# Mutating a minibinder against a CZB domain-containing protein

The target was a CZB domain-containing protein from Betaproteobacteria.

Target sequence: MGFFGSSREVEALREQVKRLEHSLDSERHANGELRAEIEAQARECEQARERVGMFESLFKQLTVYSGSLTDVQRTFEALAANLTEEKVAAAKSTDSADQSAAAIDSISGSLDRLAGETRETAGSVQQLNQRAGQIGGIVQLIREIADQTNLLALNAAIEAARAGEQGRGFAVVADEVRKLAERTATATNEISDLVTAIQGETGKTQVTIEALSDKASAAAEDGRTARESMGDLCALARQMAAVMQGAAVRSFVELAKFDHLIFKMEVYRAVAGHSDKTASELSSHTSCRLGKWYNEGQGKSFGHLPAYRALDVPHAKVHTSGKQALELAAGGRFDEAVHALEQMESGSADVMRSLQELSEHAHP

Starting binder: SDELYDALLYMVFRELVNRGEELARQMKREGKSKKRVKRYIKQWITLLEYLLERNAKTEKGRKKIRRLMKRLDNV

The two are predicted to dock like this:
Amino acid sequence: MGFFGSSREVEALREQVKRLEHSLDSERHANGELRAEIEAQARECEQARERVGMFESLFKQLTVYSGSLTDVQRTFEALAANLTEEKVAAAKSTDSADQSAAAIDSISGSLDRLAGETRETAGSVQQLNQRAGQIGGIVQLIREIADQTNLLALNAAIEAARAGEQGRGFAVVADEVRKLAERTATATNEISDLVTAIQGETGKTQVTIEALSDKASAAAEDGRTARESMGDLCALARQMAAVMQGAAVRSFVELAKFDHLIFKMEVYRAVAGHSDKTASELSSHTSCRLGKWYNEGQGKSFGHLPAYRALDVPHAKVHTSGKQALELAAGGRFDEAVHALEQMESGSADVMRSLQELSEHAHP
Amino acid sequence: SDELYDALLYMVFRELVNRGEELARQMKREGKSKKRVKRYIKQWITLLEYLLERNAKTEKGRKKIRRLMKRLDNV
């Protein structure tokens, strides 16, 4: 018998040892199952980390993509600016063509007046020729009188010579009258030569004046043709300005689309933790390029188009929802931030549609 | 990039060429003389050449746009 007085105490201890051994085996099995579960959860956690790392690398590439969008944005900005400059240059060319046409009209009018004044001068020269002819006729009559006077004096001198000494006084007078008639004939020949010279010069002047009148009339007609060409050039410059205006508007519309793609890209990057940008650093729908164009710029001239009027509400929604998404994400409210992003994309789709319609219906 | 700029410029010049062809057809419908229509188109081409030299960034872009402008030779 054992020191506890019987085999009964030894059996009780053996049963207790068996119960403890079963309890220990049970705990070792439970511990093994818990360790297997911990290892399975650790594997799942590691796979989740690998997926998160892959998504973070993907979002990092959005910065590279944003750079490419900015390069396209700058290209459209340069094109819109250059097209606007060419429109202004075309308008200035219209003004220059109008000034040239006015100058040509003035010159053509002066040439028409010159042609008229030249015809008047031709009439005066013709009258001068007629008066010279009248003088020539008078001079011829005086020559005939002088020739007749010379013959009368010769006859008187002959009769005075026949009278001998009694005729000496008559002979002196007769010879003096004969000399006077000769001087008269000489003077009338000189006048006749001058009249002929005058008629020669008036004839030459008439030819010159008729040629000048014809040249002035031809130059005036050439001026009218040149004026018509200036009118055509003015119409052409206006047509080019209209095309340049339409192309500038279409380029601005594409620029506005890219501005908002870049805006949304910044919102997504900031929500994902890849940018430090805050909601207050984002533009409002009135402070962005499209907003300034709409409220303060050339956009107002499109106020008659339904697509223009449809822009403001969804445009405000893009900027407001984008700011709200950032605020919610900064506060750790990611489910609500995703809802705000959905609202931003809904507004963006409406803005893109309205901008596209505007570009299709906007024309000079 | 200069290549993208010239690609967009090509689209602008296509509109200019289309407008020139439309105006020539309109002038013919209005009974304008064949001589006046040809003079107007020559002026249009001259201005397009001027604009092309001022605005195109690459020689390849210039050649492509000039090929487009040859449509006006047949108006």

Every structure described here, and every gain, loss or tie, was computed rather than measured.

## Variant 1: methionine in place of Gln43

The first mutation put methionine in place of Gln43, on the binder's second helix, where glutamine only grazed the target's Ser229, Asp232 and Leu236. The modelled interface improved, and this variant became the incumbent.

Met43 settled against target Asp232, Leu233 and Leu236. A flexible, nonpolar side chain probably suited those leucines better than a polar amide did.

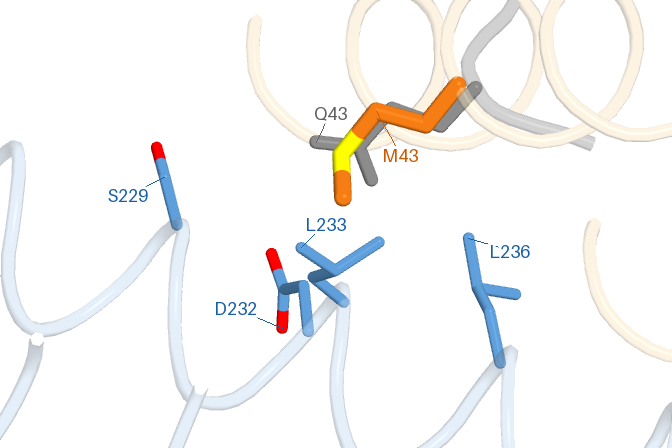
Methionine (orange) in place of Gln43 (gray), with target Ser229, Asp232, Leu233 and Leu236 in blue. Each close-up shows one of several predicted models, with close polar atoms joined by dashes; a bond that most other predictions lack is treated as absent in the text.

## Variant 2: Leu43, Arg55 and Ser58

Leucine went in place of the new Met43, arginine in place of Asn55 and serine in place of Thr58. Asn55 had hydrogen-bonded to target Glu86, while Thr58, in a loop, had no lasting contact. The set was predicted to impair binding severely.

The binder could not be placed reliably, leaving no new contacts to inspect. Leucine may have lacked methionine's reach, but its effect was not isolated.

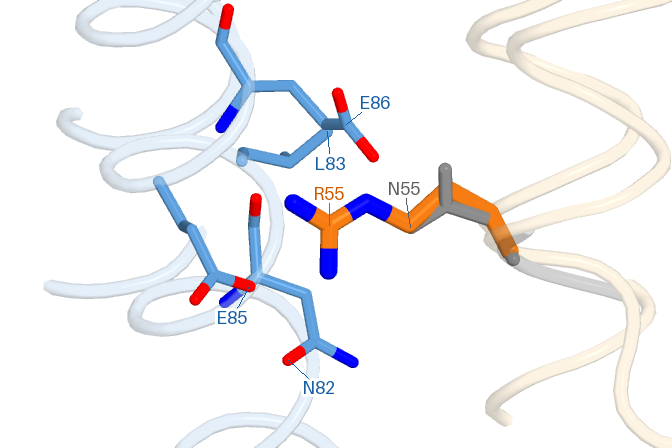
Arginine in place of Asn55, overlaid on the incumbent's pose near target Asn82, Leu83, Glu85 and Glu86.

## Variant 3: Lys16, Ala19 and Leu36

This variant had lysine in place of Leu16, alanine in place of Arg19 and leucine in place of Arg36. On the first helix, Leu16 had rested against target Val243, which Arg19 brushed. On the second, Arg36 had formed salt bridges with target Glu228 and Asp232. By the model, the result was far less likely to bind than the incumbent.

No dependable complex emerged. Putting a charge into a hydrophobic contact and removing salt bridges were both plausible costs.

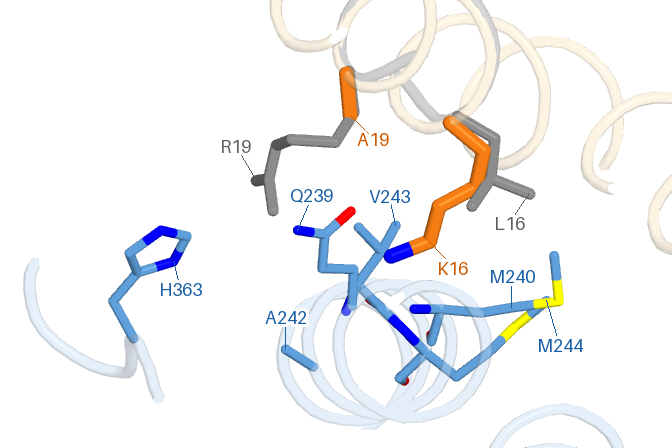
Lysine and alanine in place of Leu16 and Arg19, overlaid on the incumbent's pose near target Gln239, Met240 and Val243.

## Variant 4: Phe5, Met8 and Tyr55

Next came phenylalanine in place of Tyr5, methionine in place of Leu8 and tyrosine in place of Asn55, the partner of target Glu86. Tyr5 had lain along target Thr75, Ala78 and Leu79 and hydrogen-bonded to Asn82, while Leu8 met target Phe76 and Leu79. The combination was computed to be highly unfavorable.

Its binding geometry was uncertain. Phenylalanine lacks tyrosine's hydroxyl, so a lost hydrogen bond may have contributed.

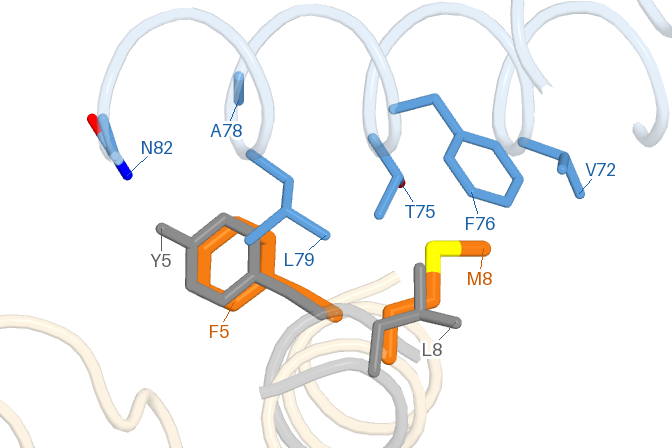
Phenylalanine and methionine in place of Tyr5 and Leu8, with target Thr75, Phe76, Leu79 and Asn82.

## Variant 5: Phe43, Met47 and Gln55

The second helix received phenylalanine in place of Met43, methionine in place of Leu47 and glutamine in place of Asn55. Met43 and Leu47 had shared target Leu236, Leu47 also touched target Met240, and Asn55 bonded to target Glu86. The modelled interface deteriorated sharply.

No arrangement was convincing. A rigid ring at position 43 might have crowded the target helix, though this variant alone could not assign blame.

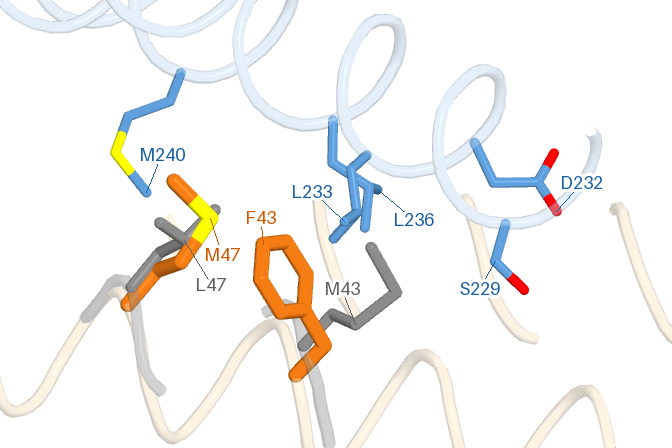
Phenylalanine and methionine in place of Met43 and Leu47, with target Leu233, Leu236 and Met240.

## Variant 6: Ala8, Asn16 and Phe47

Alanine stood in place of Leu8, asparagine in place of Leu16 and phenylalanine in place of Leu47. Between them, these leucines had covered target Phe76, Leu79, Leu236, Met240 and Val243. The mutations were predicted to impair binding greatly.

The model found no trustworthy fit. Shrinking one hydrophobic contact, making another polar and enlarging a third probably spoiled the match between the surfaces.

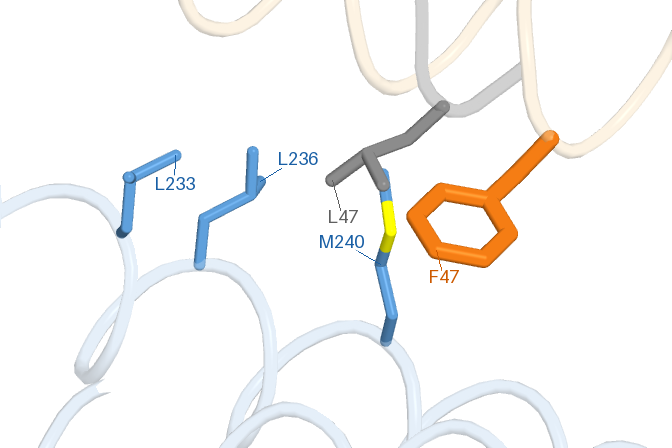
Phenylalanine in place of Leu47, with target Leu233, Leu236 and Met240.

## Variant 7: Phe8, Val23 and Phe39

The mutations were phenylalanine in place of Leu8, valine in place of Leu23 and phenylalanine in place of Arg39. Leu8 had contacted target Phe76 and Leu79, Leu23 had leaned on target Gln239, and Arg39 had paired with target Glu228 and Asp232. The model rated this binder much less likely to bind.

Its placement was unresolved. Phenylalanine cannot replace arginine's salt bridges, and extra bulk at position 8 may have compounded the loss.

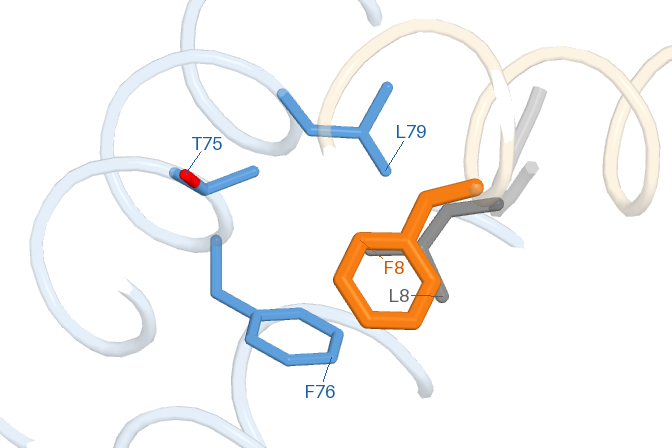
Phenylalanine in place of Leu8, with target Thr75, Phe76 and Leu79.

## Variant 8: proline in place of Arg39

Here the only mutation was proline in place of Arg39, the second-helix partner of target Glu228 and Asp232. It was computed to be strongly unfavorable.

There was no credible complex to examine. Proline both removes the charge and interrupts a helix's backbone hydrogen bonding, so either effect could have been responsible.

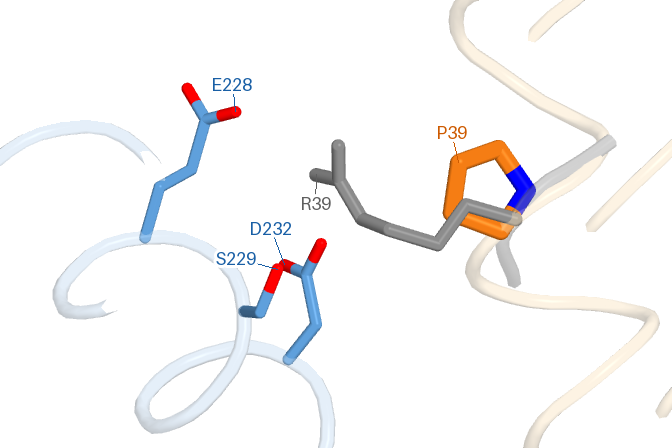
Proline in place of Arg39, overlaid on the incumbent's pose near target Glu228, Ser229 and Asp232.

## Variant 9: Phe47, His55 and Glu57

This variant combined phenylalanine in place of Leu47, histidine in place of Asn55 and glutamate in place of Lys57. Leu47 had touched target Leu236 and Met240, Asn55 had bonded to target Glu86, and the loop residue Lys57 had skimmed target Asn82. The modelled interface deteriorated badly.

The binder's position was left in doubt. The ring at 47 may have been too bulky, or the new glutamate may have repelled target Glu85 and Glu86.

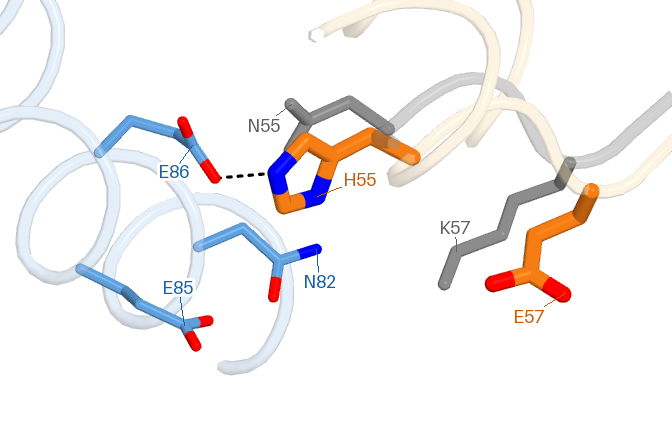
Histidine and glutamate in place of Asn55 and Lys57, with target Asn82, Glu85 and Glu86.

## Variant 10: alanine in place of Gly20

Alanine went in place of Gly20, a first-helix residue with no persistent target contact. The mutation was predicted to improve binding, and it joined Met43 in the incumbent.

Ala20 made no steady contact either. Elsewhere, binder Met43 gained contact with target Ser229, and binder Leu51 lost target Met244. These shifts did not clearly explain the gain. Alanine favors helices more than glycine does, so it may have steadied the binder's fold.

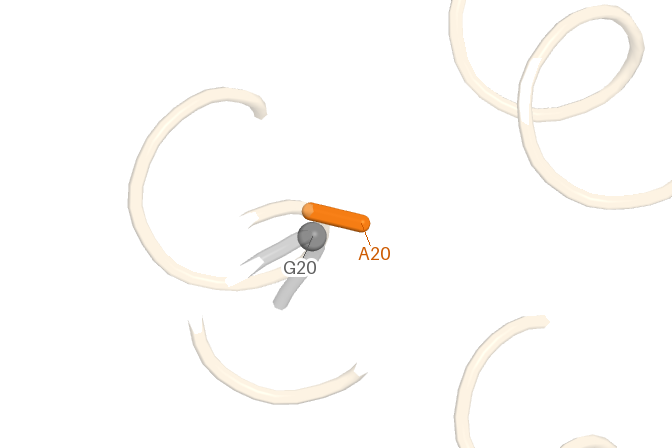
Alanine in place of Gly20, with no target residue close enough to show.

## Variant 11: Met47, Gln55 and Arg70

Methionine was put in place of Leu47, glutamine in place of Asn55 and arginine in place of Lys70. Leu47 had met target Leu236 and Met240, Asn55 had bonded to target Glu86, and Lys70, on the third helix, had no regular target partner. Together they were computed to be favorable, and all three were carried forward.

Met47 kept leucine's partners, while Gln55 hydrogen-bonded to target Asn82 as well as Glu86. Binder Val12 and Leu51 both picked up target Met244, with Leu51 giving up Met240. The longer amide or the repacking could have helped. Met47 and Gln55 had also appeared in variant 5, which cast suspicion on its Phe43, although the backgrounds differed.

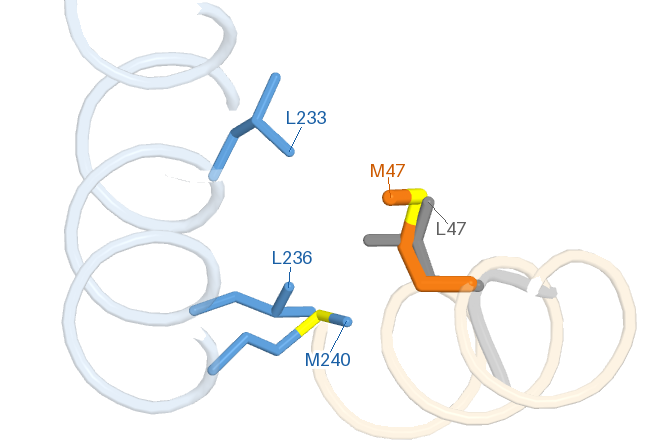
Methionine in place of Leu47, with target Leu233, Leu236 and Met240.

## Variant 12: lysine in place of Arg70

Lysine returned in place of Arg70, which had no stable contact with the target. Predicted binding was essentially unchanged, so the incumbent kept arginine.

Lysine likewise found no target partner, suggesting that the preceding gain came from position 47, position 55 or both.

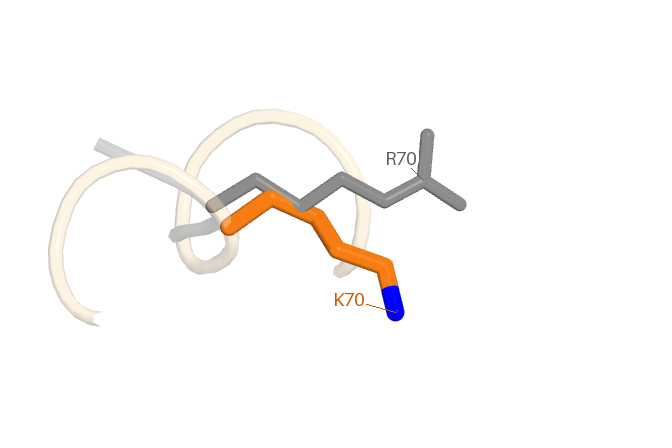
Lysine in place of Arg70, with no target residue near enough to draw.

## Variant 13: valine in place of Met43

Valine was tried in place of Met43, which by then lay against target Ser229, Asp232 and Leu233. By the model, binding became far less likely.

No reliable placement was found. Short, beta-branched valine probably could not span the gap to the target, and it also suits helices less well.

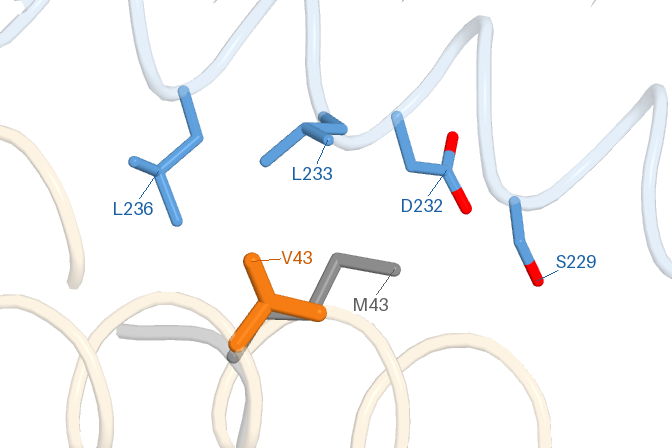
Valine in place of Met43, overlaid on the incumbent's pose near target Ser229, Asp232, Leu233 and Leu236.

## Variant 14: asparagine in place of Ser1

At the binder's N-terminus, asparagine went in place of Ser1, which had made backbone hydrogen bonds to target Asp71 and Thr75. The change was computed to be about neutral, and serine stayed.

Asn1 retained only the bond to Thr75. The one to Asp71 apparently mattered little.

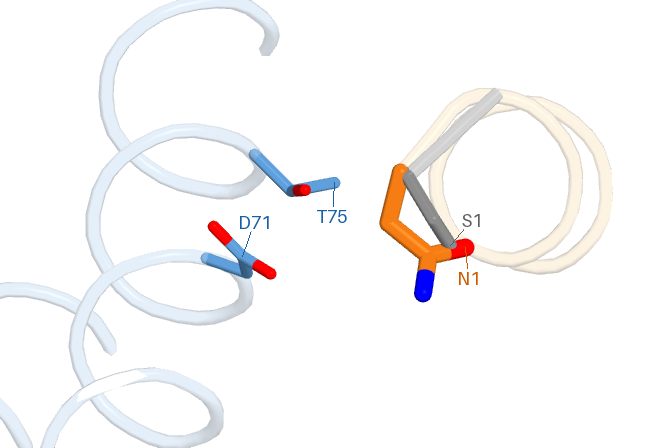
Asparagine in place of Ser1, with target Asp71 and Thr75.

## The final design and what the target wants

Variant 11 was the best overall, and by the model it was far more likely to bind than the start. It carried Ala20, Met43, Met47, Gln55 and Arg70.

Final binder: SDELYDALLYMVFRELVNRAEELARQMKREGKSKKRVKRYIKMWITMLEYLLERQAKTEKGRKKIRRLMRRLDNV

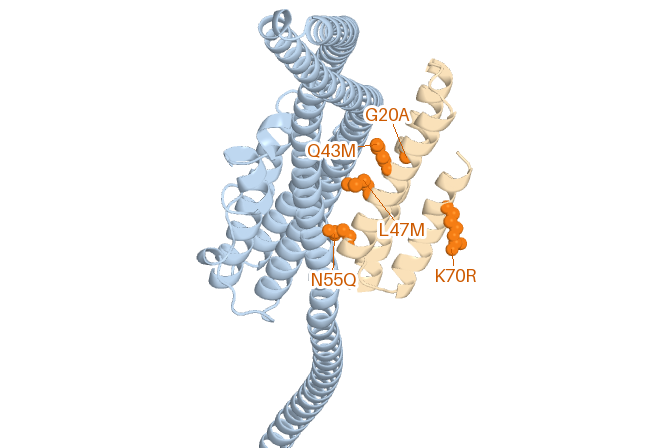
The final complex, with the target pale blue, the binder pale orange and side chains that differ from the start as orange spheres.

The predictions favored a largely hydrophobic face spread over two binder helices. On the first, Leu4, Tyr5, Leu8 and Val12 followed the target helix from Val72 to Leu83, and Leu16 met target Met240 and Val243. On the second, Met43, Trp44, Met47 and Leu51 covered target Leu233, Leu236, Met240 and Met244. Position 43 gave the clearest preference, for a long, unbranched, nonpolar side chain.

Around that face, the favored design matched the target's polar groups. Binder Arg36 and Arg39 paired with target Glu228 and Asp232, binder Arg54 with target Glu86, and binder Glu15 with target Arg250. Binder Tyr5 and Gln55 hydrogen-bonded to target Asn82. Several interface residues, including Trp44 and Arg54, were never varied, so their importance rested on modelled contacts alone.

The predictions also favored alanine over glycine at position 20, and argued against proline at 39 and valine at 43. More tentatively, because these mutations came in groups, they disfavored replacing Leu8, making position 16 polar, putting rings at 43 or 47, and removing the arginines facing the target's acidic patch.